# A nanobody against a Bacteroidota transcriptional repressor

The target was a transcriptional repressor from Bacteroidota, or possibly one domain of it: MSGQEKTKQYLRARKLKATPIRVELMQLFKDNGAALPYSDIQKNLSSYDRVTLYRTINALIDNGIVHKASTSGDEVYYALCSPECSNQCHHHEHIHFKCTKCNEVSCVQAQQSFEINIPGYQIDELSIEVKGMCKKCLV

The starting binder was a nanobody of 116 residues: EVQLVESGGGLVQAGGSLGLSCSASGLTFSHYTMGWYRQAPGKQREFVARILSSGSTEYADTVKGRFTISRDNAKNTVYLQMNSLKPEDTAVYYCSSSLAYIFEYWGQGTLVTVSS

Predicted structure:
């Protein structure tokens, strides 16, 4: 009981109506991890049409709950926002790591910072994809 | 329902060591960041240590080199090994779990008293 009610309270605290689809999407993250490919979202929420699903995802993005995480491959991931992967980091040092063994996508911090500067352009967002083996899978 | 239960608190002499553990239920443990916070009487709760789902660890400056956090995903348990304890380490220690700081849970706490 408390799991869905906690989710509803969280959404309401962010000034979002706790609609069924929003609650279901948040519960999917709660149960399956902080990052999900769109295909998993669509499959688990297949009773909703694609327009409603995209609108729901975008509402969570616009309210700073979820962000778009790009990985090299054929699919977009969506990830919960956290302090390690906050909106304040989205034009540098924002690294998404995809483990090729367990397929988990996580937001990680590089030991060495780097700057990307494109003369004459304002960079609003930087997303860096890394593939390999996560610490859990290396053991 | 998510439950976090701490154990291992007690009285220890300054310079001594103490190990805390926290057993978690009702969550997919391997996906959660686990952590320890502490609250001394009359003070605000402060961060002590955390261990991410990736296994990466972070420590408050005041405990670096003395405390070690670890996790056992098979047992749904997070540990805090506290060495070289000081009287200022006296506090109620709380276990925490977090998925992206959106799904956060807390234990009821275990008291650690370090006598001089």
């Amino acid at each position: 009981m408390s799991g869905q009610e906690k989710t509803k309270q969280y959404l309401r605290a962010r000034k979002l109506k706790a609609t069924p689809i929003r609650v279901e999407l948040m519960q999917l993250f709660k149960d399956n991890g902080a990052a999900l490919p769109y295909s998993d979202i669509q499959k688990n929420l297949s009773s909703y049409d694609r327009v409603t699903l995209y609108r729901t995802i975008n509402a969570l993005i616009d309210n700073g709950i979820v962000h778009k995480a790009s990985t090299s491959g054929d699919e977009v991931y969506y990830a919960l926002c956290s302090p390690e992967c906050s909106n304040q980091c989205h034009h540098h040092e924002h690294i998404h790591f995809k483990c090729t063994k367990c397929n988990e996508v996580s937001c990680v911090q590089a030991q060495q910072s780097f700057e990307i500067n494109i003369p004459g352009y304002q960079i609003d967002e930087l997303s860096i994809e890394v593939k390999g083996m996560c610490k859990k899978c290396l053991v | 329902e998510v439950q976090l239960v701490e154990s291992g608190g007690g009285l220890v002499q300054a310079g001594g060591s103490l190990g805390l553990s926290c057993s978690a239920s009702g969550l997919t443990f391997s996906h959660y960041t686990m952590g320890w916070y502490r609250q001394a009487p009359g003070k605000q709760r402060e961060f002590v240590a955390r261990i991410l789902s990736s296994g990466s660890t972070e420590y408050a400056d005041t405990v670096k080199g003395r405390f070690t956090i670890s996790r056992d995903n098979a047992k749904n348990t997070v540990y805090l090994q506290m060495n070289s304890l000081k009287p200022e380490d006296t506090a109620v220690y709380y276990c925490s779990s977090s998925l992206a700081y959106i799904f956060e849970y807390w234990g009821q706490g275990t008291l650690v008293t370090v006598s001089s």

The site combined several stretches of the target. Helices supplied K6, Y10, M26 and K30 through N32, followed by a loop at G33 and A34. Another stretch ran from the strand residue L80 to S86, and the N-terminus, E104, K135 and K136 also belonged to the site. All structures and binding effects described here were predicted by computation, and none was measured.

Residues are numbered sequentially along each chain, without an antibody numbering scheme, and CDR1, CDR2 and CDR3 are the binder's three variable loops. Changes always refer to the binder. Each mutant was made from, and compared with, the best design so far, called the reference. The first reference was the starting nanobody, which could not be placed on the target with confidence.

## Across the three binding loops

With T28A+S54L, the binder was predicted to bind the target worse. Both changes removed a hydroxyl, leaving a small alanine in CDR1 and a larger, nonpolar leucine in CDR2. Neither this mutant nor the reference had a reliable pose, so no particular contact could explain the loss.

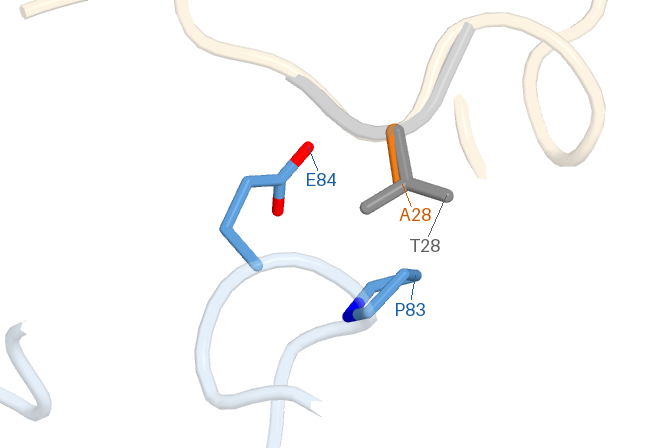
T28A is shown near target P83 and E84, with the old binder laid onto the new pose, the old side chain gray, the new one orange and target residues blue. Throughout, dashed lines are the polar contacts of just the one model drawn; some don't hold up in repeat predictions, and the text doesn't count them.

The next mutant modeled was S54W+Y101M, and it appeared to impair binding. It put a bulky indole in CDR2 and traded an aromatic ring in CDR3 for a flexible thioether. Its placement was uncertain, and the effects of the two changes could not be separated.

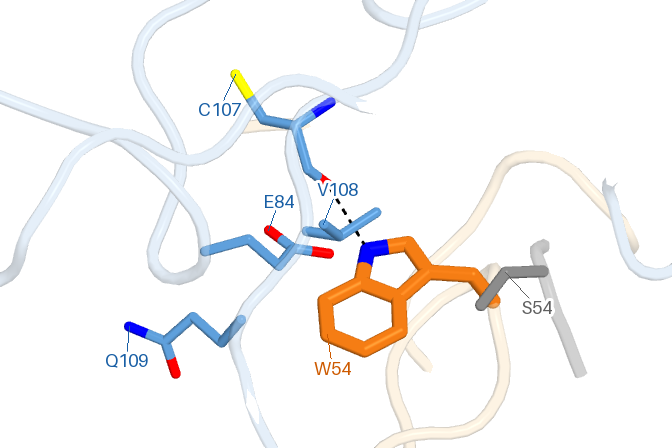
S54W is shown with target E84, C107, V108 and Q109.

Carrying S53N+E104R, the binder was expected to bind less readily. CDR2 gained an amide, while a negative charge in CDR3 became positive. A charge reversal can alter both a loop's shape and its attraction to a partner, but no trustworthy pose showed whether either happened.

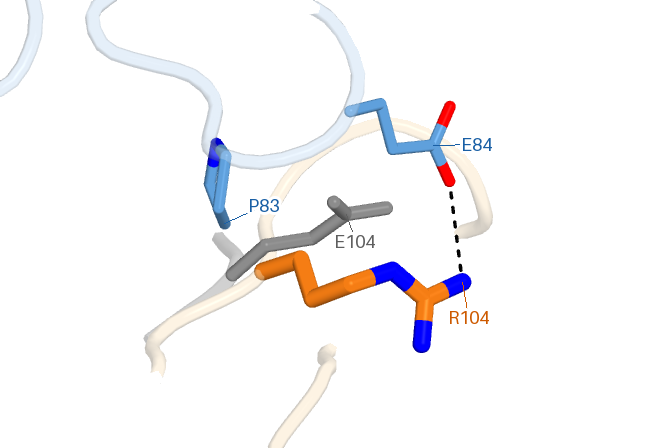
Binder E104R is shown near target P83 and E84, with the old binder laid onto the new pose.

The L99H mutant showed weaker computed binding than the reference. This single change replaced an aliphatic CDR3 side chain with a more polar ring. It suggested that leucine's shape or hydrophobicity mattered, although there were no dependable contacts to compare.

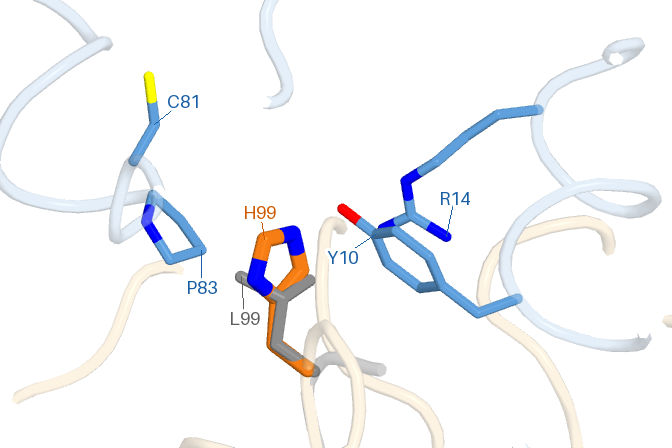
L99H is shown with target Y10, R14, C81 and P83, with the old binder laid onto the new pose.

According to the model, L52Y+Y101M likely diminished binding. CDR2 gained a tyrosine as CDR3 lost one, and the pose remained unresolved. Y101M had now appeared in two poorer mutants, but always with a partner, so it could not be blamed alone.

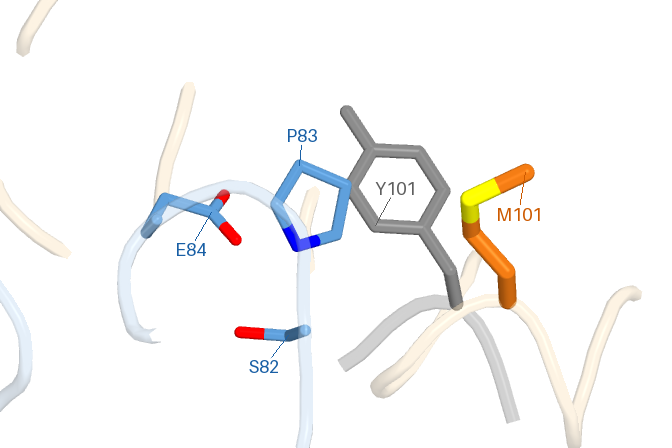
Y101M is shown beside target S82, P83 and E84.

Relative to the reference, A100I made the nanobody a poorer predicted binder. A methyl group in CDR3 became a bulky, beta-branched side chain, which may have crowded or stiffened the loop. No reliable structure confirmed this, and the starting design remained the reference.

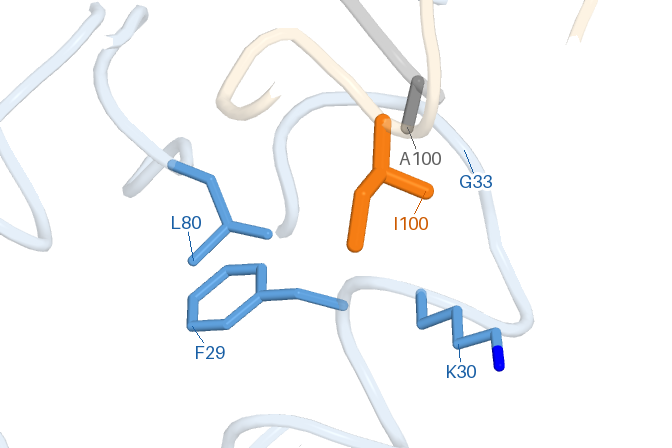
A100I is shown with target F29, K30, G33 and L80, with the old binder laid onto the new pose.

## Around the target's lysines

With S56N+Y105W, the binder was predicted to bind better, and both changes were carried forward. The complex now had a credible pose. W105 in CDR3 lay against target K6 and K30, while N56 in CDR2 only grazed target K135. Lysine has a long hydrocarbon stem beneath its charge, and a broad indole is well suited to covering it. That made W105 a plausible contributor, though neither change was tested alone.

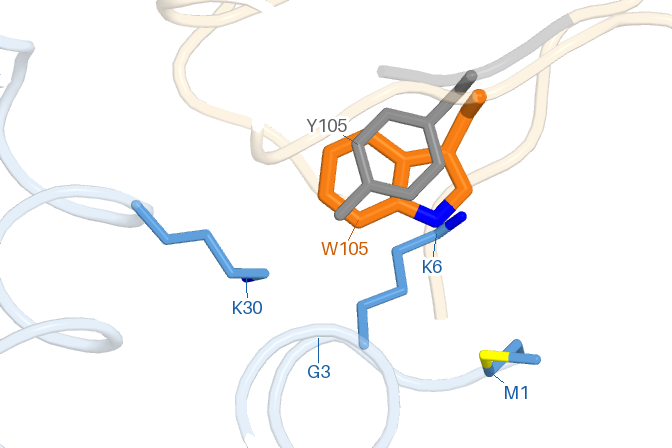
Y105W is shown with target M1, G3, K6 and K30.

Modeling S30A+Y32D suggested severely impaired binding. In the reference's CDR1, S30 brushed target K136, and Y32 formed a hydrogen bond to the backbone of target K30. The mutant could no longer be placed reliably. Aspartate is much shorter than tyrosine and normally cannot donate a hydrogen bond from its side chain, so loss of that link was a reasonable explanation, with S30A possibly adding to it.

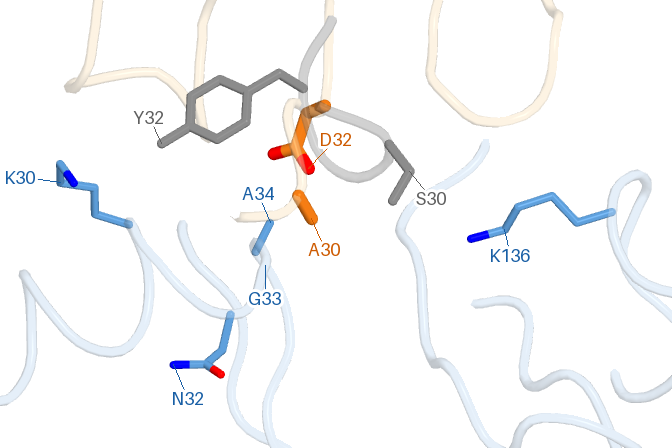
S30A+Y32D is shown on the earlier design's pose, with target K30, N32, G33, A34 and K136.

Given F103A+E104D, the binder was expected to bind far less readily. In CDR3, F103 had rested on target M26 and K30, and binder E104 had used its backbone to hydrogen-bond to target K6. Alanine removed the ring, aspartate shortened its neighbor while keeping the charge, and the pose became uncertain. Lost nonpolar packing seemed the simpler explanation, since a backbone bond depends only indirectly on the side chain, but the pair did not prove it.

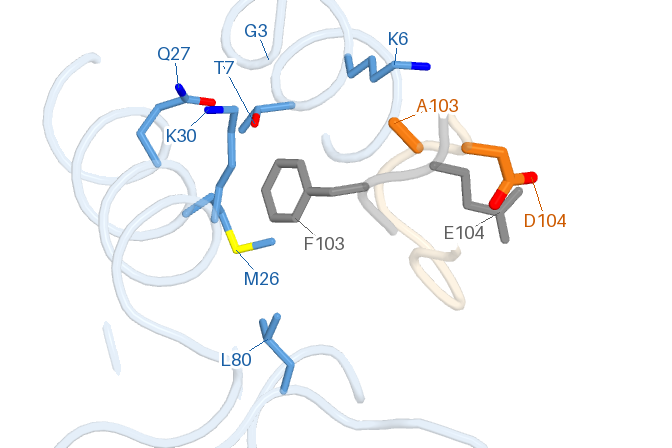
F103A+E104D is shown on the earlier design's pose, among target residues including K6, M26, K30 and L80.

## CDR3 and the surface around target M26 and L80

The I102V mutant showed stronger computed binding than the reference and replaced it. I102 had touched target Y10, M26 and L80. Valine, one carbon smaller, kept Y10 and M26, while the neighboring binder residue F103 took up the contact with L80. Trimming one side chain apparently let the next settle onto the hydrophobic surface, a reminder to inspect the neighbors of any changed residue.

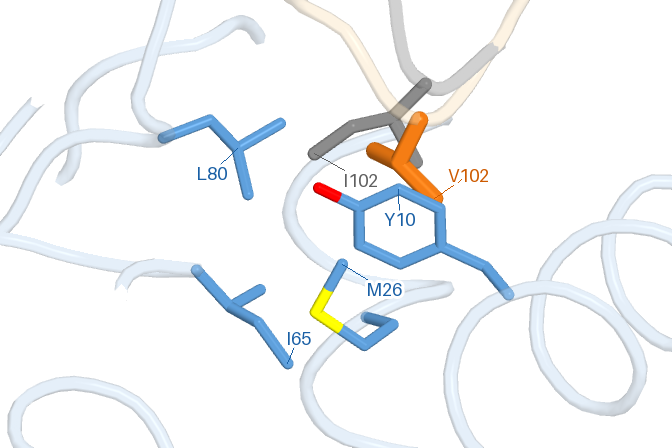
I102V is shown with target Y10, M26, I65 and L80.

By the model's account, L99F+V102I likely diminished binding a great deal. L99 had nestled among target K30, G33, A34 and L80, and V102 against Y10 and M26, whereas the mutant had no convincing placement. Restoring I102 undid the previous gain, but the earlier design with I102 had held a pose and differed from this mutant only at position 99. That implicated phenylalanine. Together with L99H, it suggested that a flat ring fitted this spot less well than leucine.

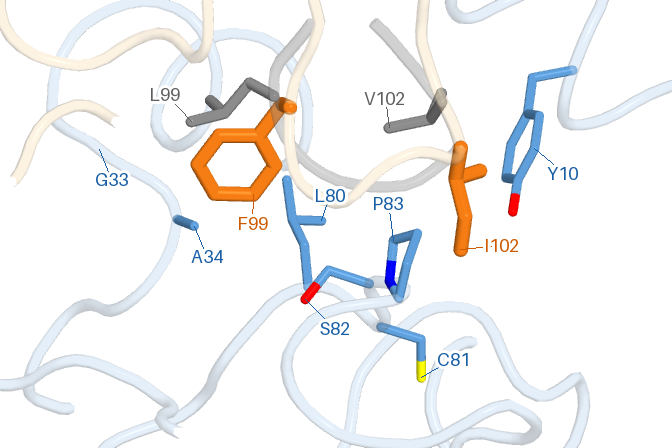
L99F+V102I is shown on the earlier design's pose, with target Y10, G33, A34 and L80 through P83.

Compared with the reference, F103R+W105Y made a much poorer predicted binder. F103 had contacted target G3, M26, K30 and L80, while W105 had covered K6 and K30 and hydrogen-bonded to the backbone of target M1. No dependable pose remained. Arginine brought a positive charge toward nonpolar residues and a lysine, and tyrosine offered less ring surface than tryptophan. Either could have hurt.

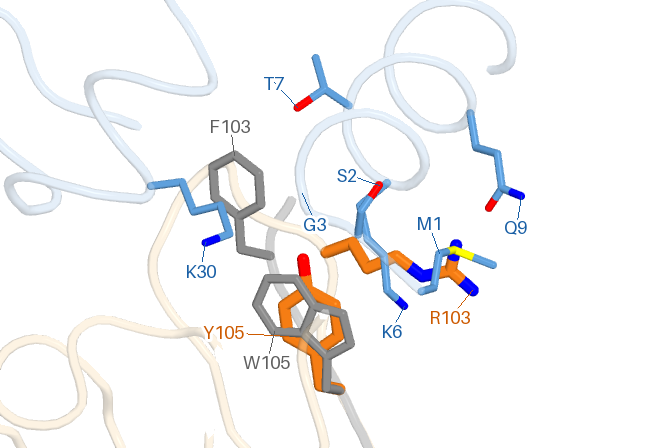
F103R+W105Y is shown on the earlier design's pose, among target residues including M1, G3, K6 and K30.

## The target stretches around D31 and C81

With L27Y+Y101F, the binder was predicted to bind far worse. L27 in CDR1 had made no consistent contact with the target, whereas Y101 had lain along target C81, S82 and P83. Phenylalanine kept the ring, so those contacts did not readily explain why the pose became unreliable. The missing hydroxyl may have mattered, or the larger residue at 27 may have disturbed CDR1 from within.

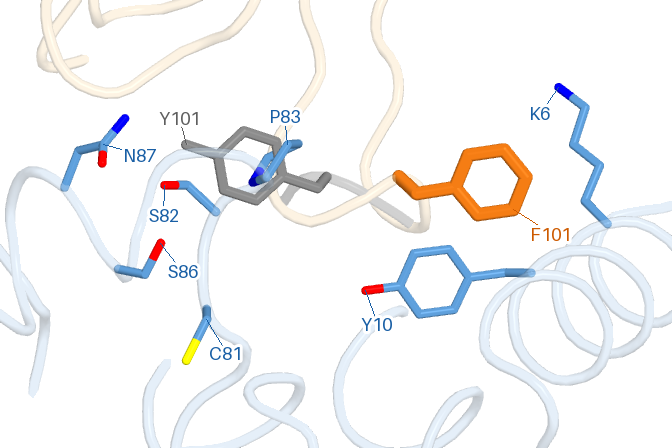
Y101F is shown among target residues including Y10, C81, S82, P83 and S86.

When T28N+A100G was modeled, it appeared to enhance binding, and it became the reference. N28 preserved the hydrogen bond that T28 had made to the backbone of target D31. A100 had pressed against target L80 and S82, while G100 only skimmed L80, C81 and S82, so added packing did not account for the gain. Glycine permits backbone angles that other residues resist and may have relaxed CDR3. This fitted the loss with A100I, although N28 could also have contributed.

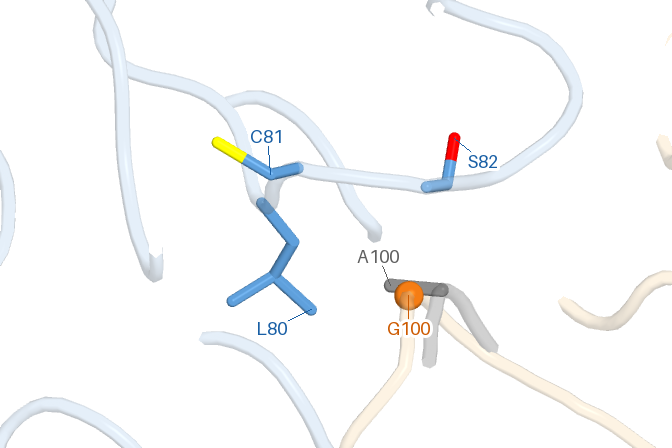
A100G is shown with target L80, C81 and S82.

Bearing L52V+Y101R, the binder was expected to bind much less readily. L52 in CDR2 had leaned on target E84. Y101 had packed with target Y10 and C81 through P83, and its backbone had hydrogen-bonded to that of C81. The mutant's position on the target was uncertain. Valine may have fallen short of E84, and a flexible, charged arginine may have been a poor substitute for the ring.

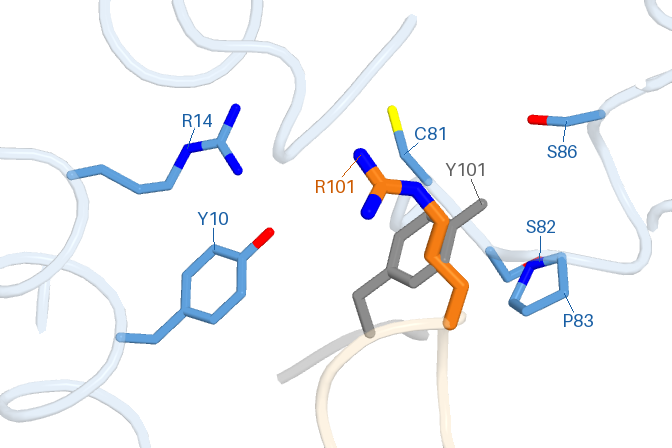
Y101R is shown on the earlier design's pose, with target Y10, R14, C81 through P83 and S86.

The H31Y+R50M mutant showed stronger predicted binding than the reference, and both changes were kept. In CDR1, H31 had contacted target N32 and G33. The longer Y31 retained both, reached target D31 and formed a hydrogen bond to target E104. In CDR2, R50 had only just reached target E84, and M50 made no lasting contact. Elsewhere, the backbone of binder G26 gained a hydrogen bond to target K30, and Y101 gained one to target S86. Tyrosine's reach offered a plausible explanation, but M50 might have helped the loops settle.

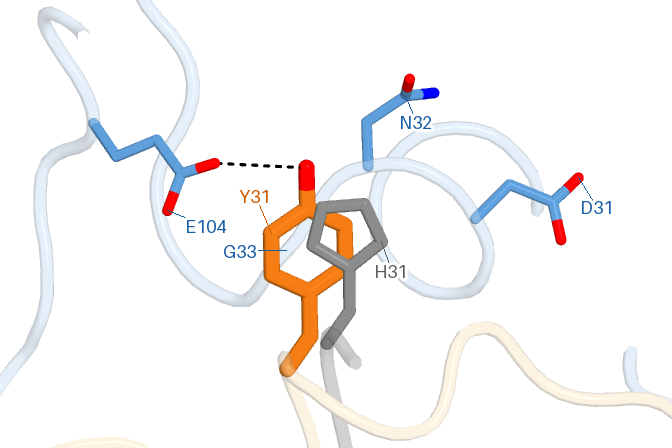
H31Y is shown with target D31, N32, G33 and E104.

## The whole interface

The best design overall carried T28N+H31Y+R50M+S56N+A100G+I102V+Y105W. It was predicted to bind far better than the starting nanobody, with moderate confidence in the modeled interface.

Its sequence was: EVQLVESGGGLVQAGGSLGLSCSASGLNFSYYTMGWYRQAPGKQREFVAMILSSGNTEYADTVKGRFTISRDNAKNTVYLQMNSLKPEDTAVYYCSSSLGYVFEWWGQGTLVTVSS

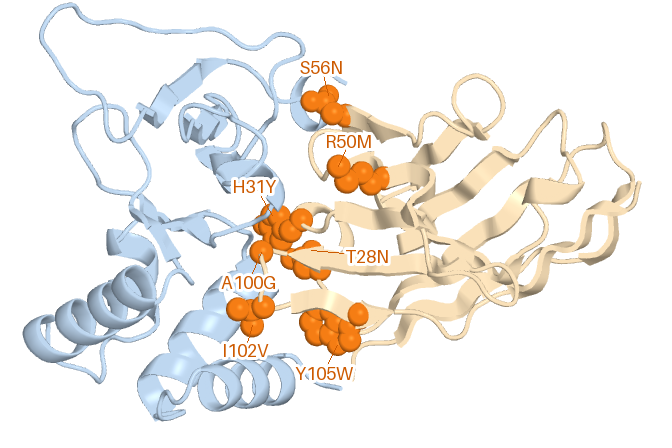
The final complex is shown with the target pale blue, the binder pale orange and the side chains that differ from the start as orange spheres.

The predictions favored a CDR3 with closely fitted nonpolar and aromatic side chains. Leucine at 99 and valine at 102 met the target surface around A34, L80, Y10 and M26, with the F103 ring alongside. Y101 lay along target C81 through P83 and bonded to S86, while W105 covered target K6 and K30. A small residue was preferred at 100.

Around this core, the favored design made hydrogen bonds, many to the target's backbone. In CDR1, N28, Y31, Y32 and T33 offered amide or hydroxyl groups to target D31, E104, K30 and E84, respectively. In CDR2, L52 rested on target E84, and the backbones of S54 and G55 bonded to target K135. Framework residue E1 held target M1.

The predictions argued most directly against rings at 99 and bulk at 100, and preferred valine to isoleucine at 102. With less certainty, because those changes came in pairs, they also argued against replacing binder Y32, Y101, F103 or W105. Overall, they favored keeping these aromatic residues and giving them room, with compact side chains between them in CDR3.